Scientist: The target is a HEPN domain-containing protein from Desulfuromonadia: MNHIEQARLLLRMAAKDMRAMDLMIAPESIDDEIFGFHAQQAVEKSLKAWITAADGSYGFIHDLRVLLLTLREMGCDIEQFRHLIMLTPFAAQLRYEPMETIDAPLDRPALRQQVQALHDHVQSAIAAAKPVA

The starting nanobody, numbered sequentially, is: QVQLQESGGGLVQAGGSLRLSCAASGTISSFNIMGWYRQAPGKEREFVAAIASIGLTMYADSVKGRFTISRDNAKNTVYLQMNSLKPEDTAVYYCAVFDLDVSGRPLPSYWGQGTQVTVSS

A model of the two together, with the target as the first chain:
Amino acid sequence: MNHIEQARLLLRMAAKDMRAMDLMIAPESIDDEIFGFHAQQAVEKSLKAWITAADGSYGFIHDLRVLLLTLREMGCDIEQFRHLIMLTPFAAQLRYEPMETIDAPLDRPALRQQVQALHDHVQSAIAAAKPVA
Amino acid sequence: QVQLQESGGGLVQAGGSLRLSCAASGTISSFNIMGWYRQAPGKEREFVAAIASIGLTMYADSVKGRFTISRDNAKNTVYLQMNSLKPEDTAVYYCAVFDLDVSGRPLPSYWGQGTQVTVSS
């Protein structure tokens, strides 16, 4: 599988988490921790898709900050998405522990909109990317 | 082209409360992360709390449950409500605009001048 095909696969996987967020958009539907987990997963997969489309590489990384720094070092403009590092507490390893760092309810529509903006940005980056040998 | 002005520091007895404010002037992206660092005498600056424009928050372990960060996007102002203050909280508190940072510390971007918080035992 070439890097463009792999990037497309990652972005399709992110869309599954985005559909989960859509089912949970109402605040009473489920705990913020679960909504936030899917937001974090969608962002993680979208950033990995972006790195992959730009012919970069990432290790076994779940830290959104590291993924964004990787993109910045590759010359990608990440300014509008850098605040998404704040989703880090929702990473899969934290879902078995209380979420002590989140005191206010998530703005689910606003967060979903930010995740969509990243997904669309990466989709455009994949479409503009050229295959390499 | 961002200036940060802290206020609300002072002297308080242990167990007391203070509310810090940080007003930002200039153009700040709605995606900026704002928050607080502190520096006690003879120690390195340490992260206290941060808040993104969409309301996501992060806290240092030493202040969880006692400090609450909040934000008024219309006024470009961040607040730190500090309850159950301890002598160990004595420090200069710096408002900051955060960039990406490996440890949650702000990269050199924008810092305030700081406001002194002193907690007497």

Colleague: All structures and binding effects here are computed rather than measured.

Scientist: Binder Y59 rests against target D103, and binder D101 grazes target R65. Should Y59F with D101L be considered a predicted gain-of-binding variant?

Colleague: No, it is predicted to lose binding, and no reliable pose emerges. Both mutations remove polar groups near charged target residues, which may be costly, but their effects cannot be separated.

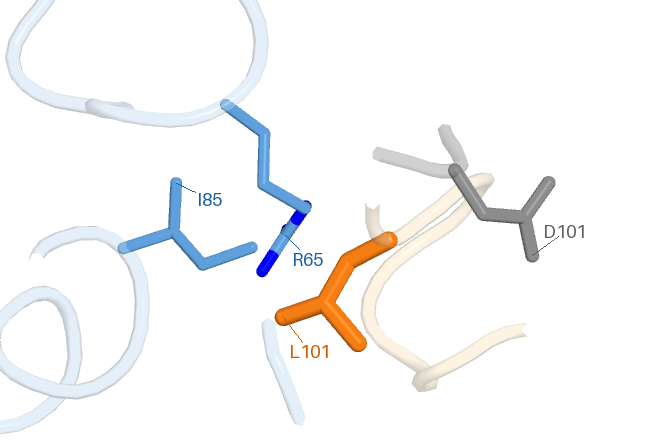
D101L near target R65 and I85, with the old side chain gray, the new one orange and target residues blue. Throughout, dashed lines are the polar contacts of just the one model drawn; a bond that most other predictions lack is treated as absent in the text.

Scientist: Binder I33 contacts target H83, I85 and M86, and binder L56 meets M86 and L87. Binder S29 and A50 brush target E79 and M86, respectively. Characterise the effect of S29V, I33F, A50E and L56V.

Colleague: Unfavourable: predicted binding suffers, and the pose is uncertain. Reshaping two hydrophobic contacts while adding a charge near target M86 may spoil the fit.

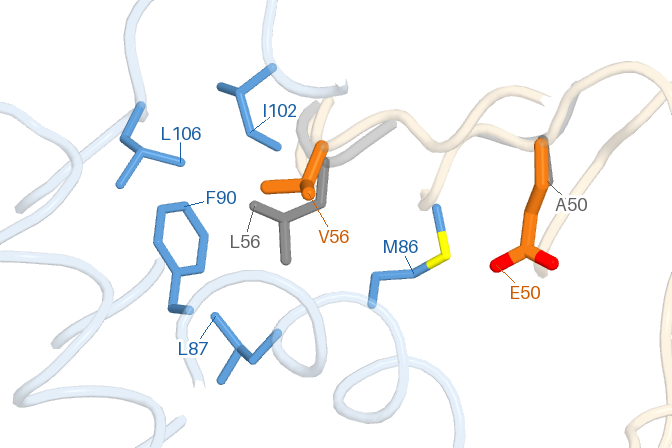
L56V and A50E overlaid on the earlier pose, near target M86, L87 and F90.

Scientist: Binder L100, in CDR3, nestles among target L68, L69, R72, R82 and I85. Is L100Y predicted to bind less well than the running best?

Colleague: Yes, weaker binding is predicted, with no dependable placement. Tyrosine's rigid ring and hydroxyl probably fit poorly in this largely hydrophobic site.

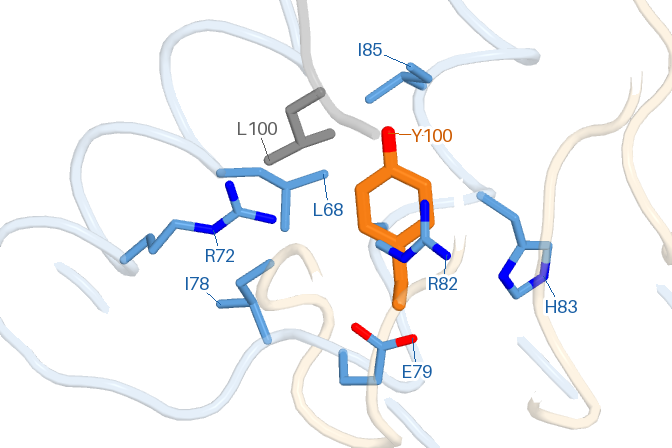
L100Y overlaid on the earlier pose, among target L68, R72, R82 and I85.

Scientist: Do S29G, L56F, Y59V and L100N together make a predicted gain-of-binding variant? The original residues lie by target E79, the M86/L87 pair, D103 and the site around I85, respectively.

Colleague: No, the prediction is a loss, without a settled pose. Asparagine among hydrophobic target residues is a plausible cause, though the other mutations may contribute.

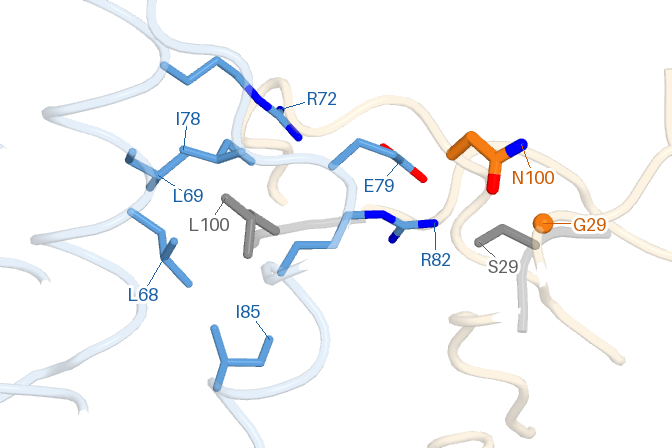
L100N and S29G overlaid on the earlier pose, near target L68, E79 and I85.

Scientist: Binder L56, in CDR2, covers target M86 and L87, while binder T57 skims M86 and T101 through D103. How would you characterise L56N with T57S?

Colleague: Unfavourable: modelled binding suffers, and the placement is unreliable. A polar amide probably covers that greasy patch poorly, although it is not tested alone.

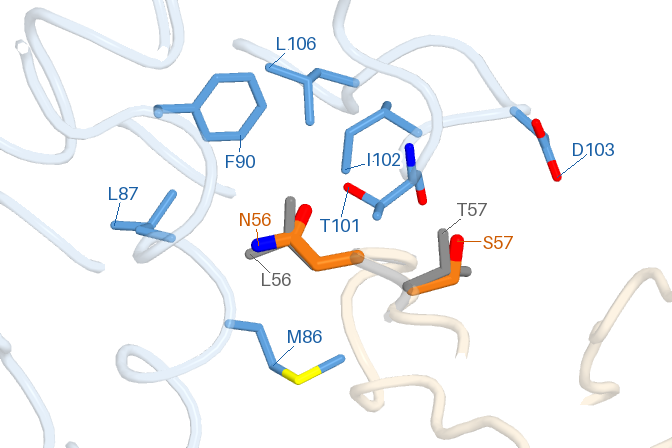
L56N and T57S overlaid on the earlier pose, near target M86, L87 and D103.

Scientist: Binder M58 leans on target M86, and binder V102 on target R65. Is weaker binding predicted for M58L with V102G?

Colleague: No, comparable binding is expected, so the starting design remains the running best. Leucine keeps the M86 contact, glycine only brushes target R65 and L69, and binder S29 gains a hydrogen bond to target E79. The valine seems dispensable in this combination.

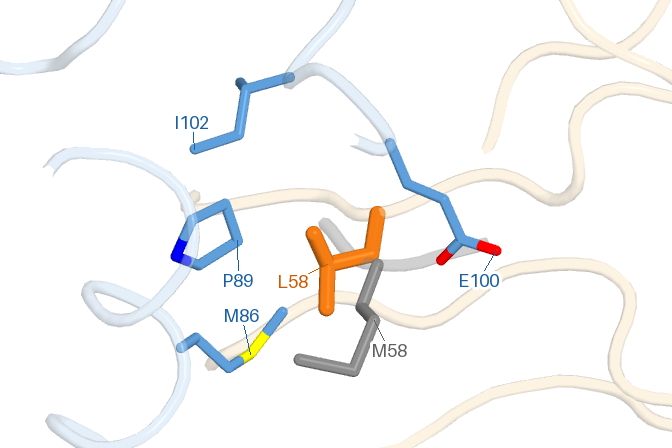
M58L beside target M86, P89 and I102.

Scientist: Back to binder L100, in its site between target L68, L69, R72, R82 and I85. Is L100M expected to gain binding?

Colleague: No, it is predicted to lose binding, with no trustworthy pose. Since methionine is also hydrophobic, the site probably prefers leucine's compact, branched shape.

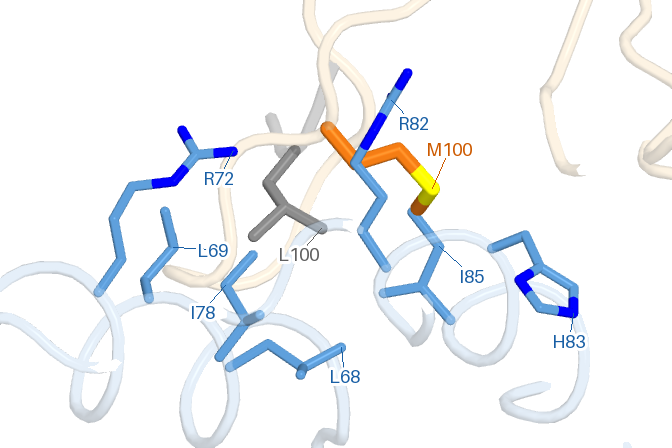
L100M overlaid on the earlier pose, among target L68, L69 and I85.

Scientist: Binder Y59 contacts target D103, and binder D101 grazes R65. Binder F98 hydrogen-bonds through its backbone to target R82, while binder D99 forms salt bridges with R72 and R82. Characterise Y59N, F98P, D99E and D101T together.

Colleague: Neutral: predicted binding is about unaltered. Binder P98 keeps the backbone bond and E99 both salt bridges, which may explain the tolerance. Binder N59 and T101 make only glancing contacts, and F31 leaves target Q114.

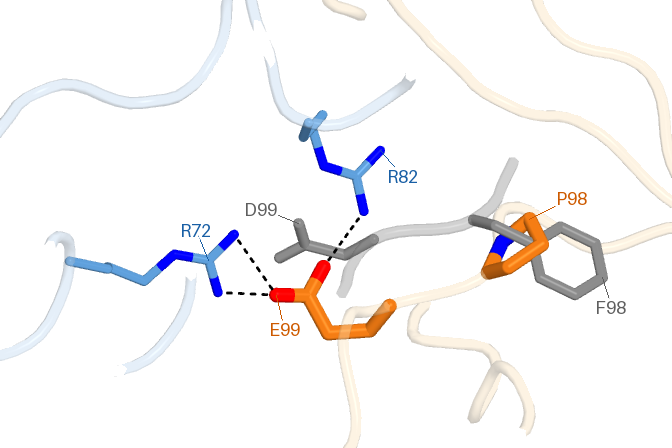
D99E and F98P beside target R72 and R82.

Scientist: Would M58Y with F98D be expected to bind less well? The methionine touches target M86, and the phenylalanine's backbone bonds to target R82.

Colleague: No, similar binding is predicted. Binder Y58 hydrogen-bonds to the backbone of target M86 and reaches P89, E100 and I102, while binder D98 pairs with target R65. However, the backbone bond to R82 goes, and binder L100 loses target L68. Gains and losses may cancel.

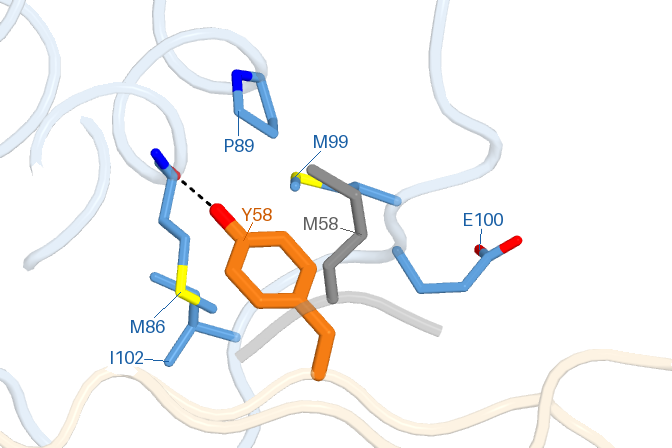
M58Y near target M86, P89, E100 and I102.

Scientist: Binder N32, in CDR1, just reaches target R82. Should N32E be considered a predicted gain-of-binding variant?

Colleague: Yes, it is predicted to gain binding and becomes the running best. Glutamate still only grazes R82, while binder T68 picks up target D103. Attraction to the arginine is plausible, but the contacts do not establish it.

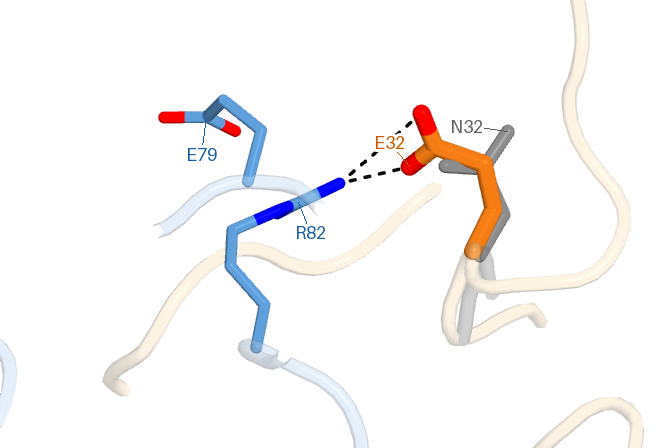
N32E near target E79 and R82.

Scientist: On that background, characterise L56W, replacing the leucine over target M86 and L87.

Colleague: Unfavourable: computed binding suffers. Tryptophan additionally reaches target H83, I102, L111 and Q114, but the pose shifts. Binder F31 loses target H83, and binder T68 loses D103. The large ring apparently gains its contacts by displacing the nanobody.

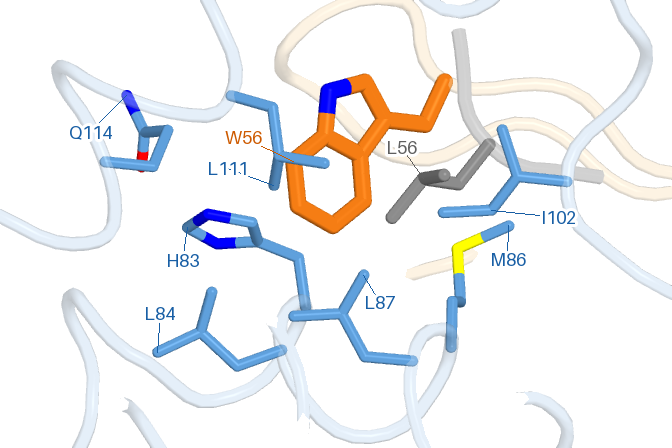
L56W among target H83, M86, L87, I102, L111 and Q114.

Scientist: Binder F31 contacts target Q80 and H83, and binder Y59 hydrogen-bonds to D103. Binder E32 and T57 brush target R82 and M86, respectively. Is weaker binding expected from F31V, E32S, T57A and Y59F?

Colleague: Yes, much weaker binding is predicted, and no credible pose remains. Losing both the helpful glutamate and the tyrosine hydroxyl may matter, but no single mutation can be blamed.

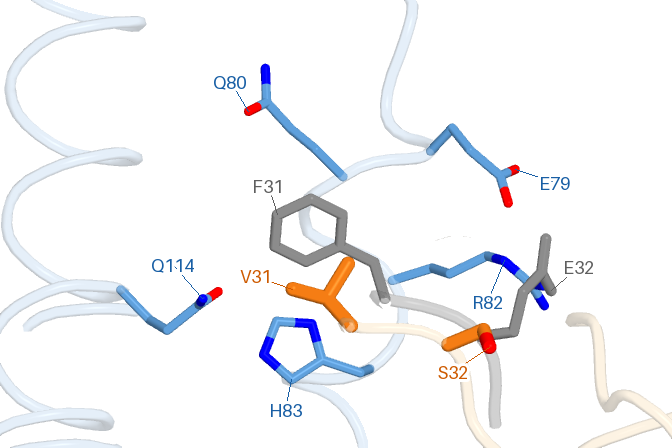
F31V and E32S near target Q80, R82 and H83.

Scientist: Binder S30 has no lasting target contact, and binder A52 lightly touches target H83 and M86. Is S30T with A52S a predicted gain-of-binding variant?

Colleague: Yes, binding is predicted to improve, making this the running best. Binder S52 settles against target H83 and binder I54 gains A110, while T30 stays out of steady contact. CDR2 may sit more snugly, though either mutation could be responsible.

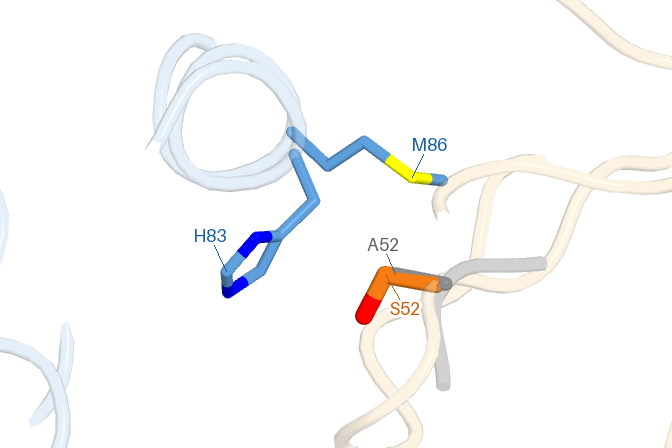
A52S beside target H83 and M86.

Scientist: Binder F31 now lacks steady contact, as does V97. Binder T57 skims target M86 and D103, and binder Y59 rests on D103 with a hydrogen bond. Characterise F31G, T57V, Y59R and V97R.

Colleague: Strongly favourable: predicted binding improves greatly, and all four carry into the running best. Binder G31 and T30 hydrogen-bond through their backbones to target H83. Binder R59 forms a salt bridge with target D103, V57 meets target A104, and F47 meets target E100. Glycine may let CDR1 approach closely while arginine complements the acidic loop, but neither is isolated. Binder R97 lies near target R82, a possible repulsion.

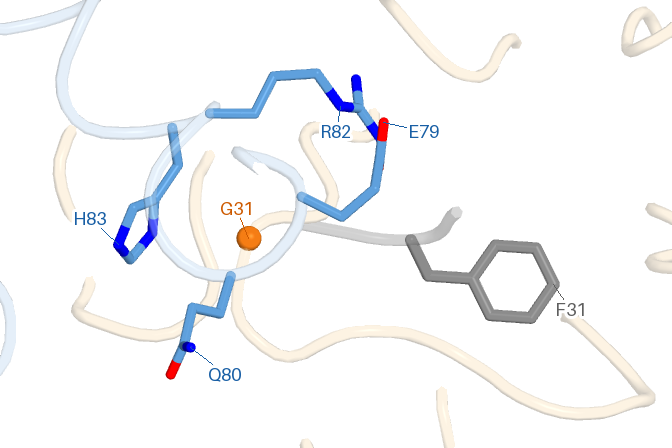
F31G near target Q80, R82 and H83, with the old binder overlaid on the new pose.

Scientist: Binder T30, S52 and S53 all touch target H83, the last only faintly, and binder I51 grazes M86. Is the variant with T30D, I51M, S52M and S53Y predicted to bind less well?

Colleague: Yes, far weaker binding is expected, with the pose unresolved. Replacing two serines with bulky residues may crowd the histidine, although the other mutations could also hurt.

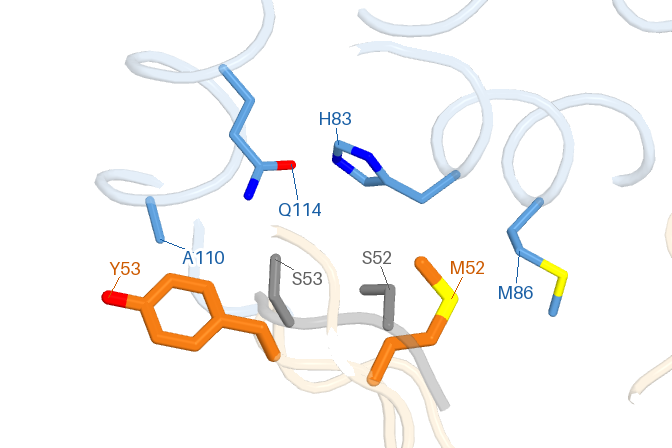
S52M and S53Y near target H83, M86 and Q114.

Scientist: Binder E32 now forms a salt bridge with target R82, and binder L56 contacts target M86, L87 and I102. Is E32L with L56V expected to gain binding?

Colleague: No, a large loss is predicted, with no convincing pose. Leucine cannot form the salt bridge, and the shorter valine probably covers less of the hydrophobic patch. Their shares are unknown.

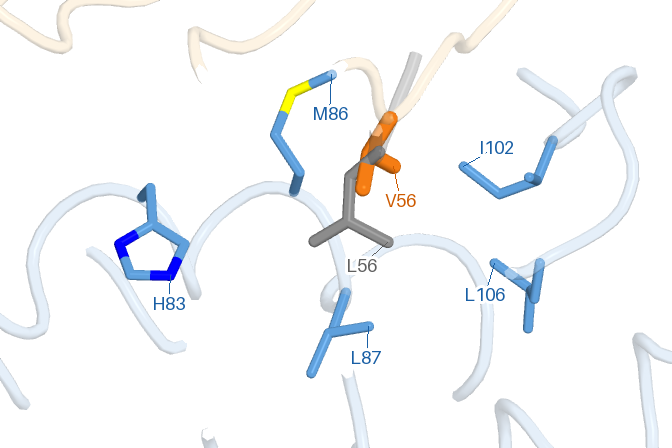
L56V near target M86, L87 and I102.

Scientist: Binder G31 makes a backbone-to-backbone hydrogen bond with target H83. Characterise G31N.

Colleague: Very unfavourable: predicted binding drops sharply. Asparagine finds no steady contact. Binder T30 also loses its bond to target H83, E32 its salt bridge to R82, and F47 its contact with E100. This loop arrangement probably needs glycine's small size or backbone freedom.

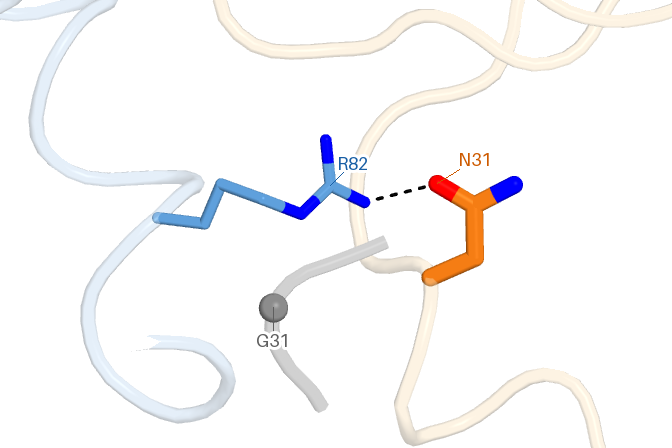
G31N near target R82, with the old binder overlaid on the new pose.

Scientist: Which design is best overall?

Colleague: The one carrying S30T, F31G, N32E, A52S, T57V, Y59R and V97R, with a confidently modelled interface and far better predicted binding than the start. Its sequence is: QVQLQESGGGLVQAGGSLRLSCAASGTISTGEIMGWYRQAPGKEREFVAAISSIGLVMRADSVKGRFTISRDNAKNTVYLQMNSLKPEDTAVYYCARFDLDVSGRPLPSYWGQGTQVTVSS

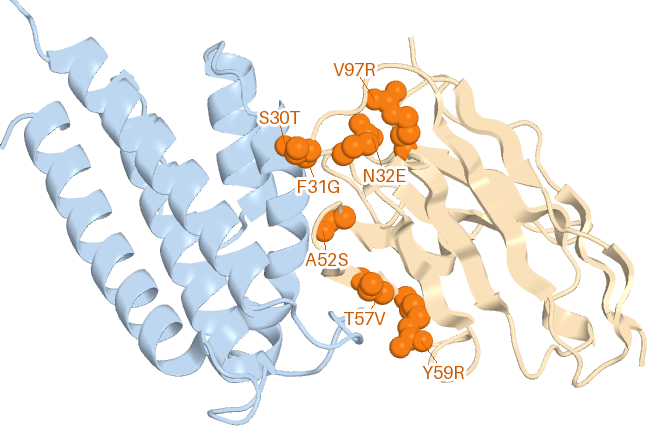
The final complex, with the target pale blue, the binder pale orange and side chains that differ from the start as orange spheres.

Scientist: What does this target want from a binder?

Colleague: The predictions favour leucine at binder 100, against target L68, L69 and I85, and at binder 56, over target M86, L87 and I102. Around target H83, they favour glycine at binder 31 for close backbone bonding, with serine at 52 and isoleucines at 33 and 54 alongside.

They also favour complementary charges: acids at binder 32 and 99 facing target R82 and R72, and probably arginine at binder 59 facing target D103. Binder 58, 98 and 102 appear more tolerant.

They argue against replacing either leucine, even with another hydrophobic residue, and against giving up the glycine. Less certainly, they discourage adding bulk at binder 52 and 53 or removing the charge at binder 32.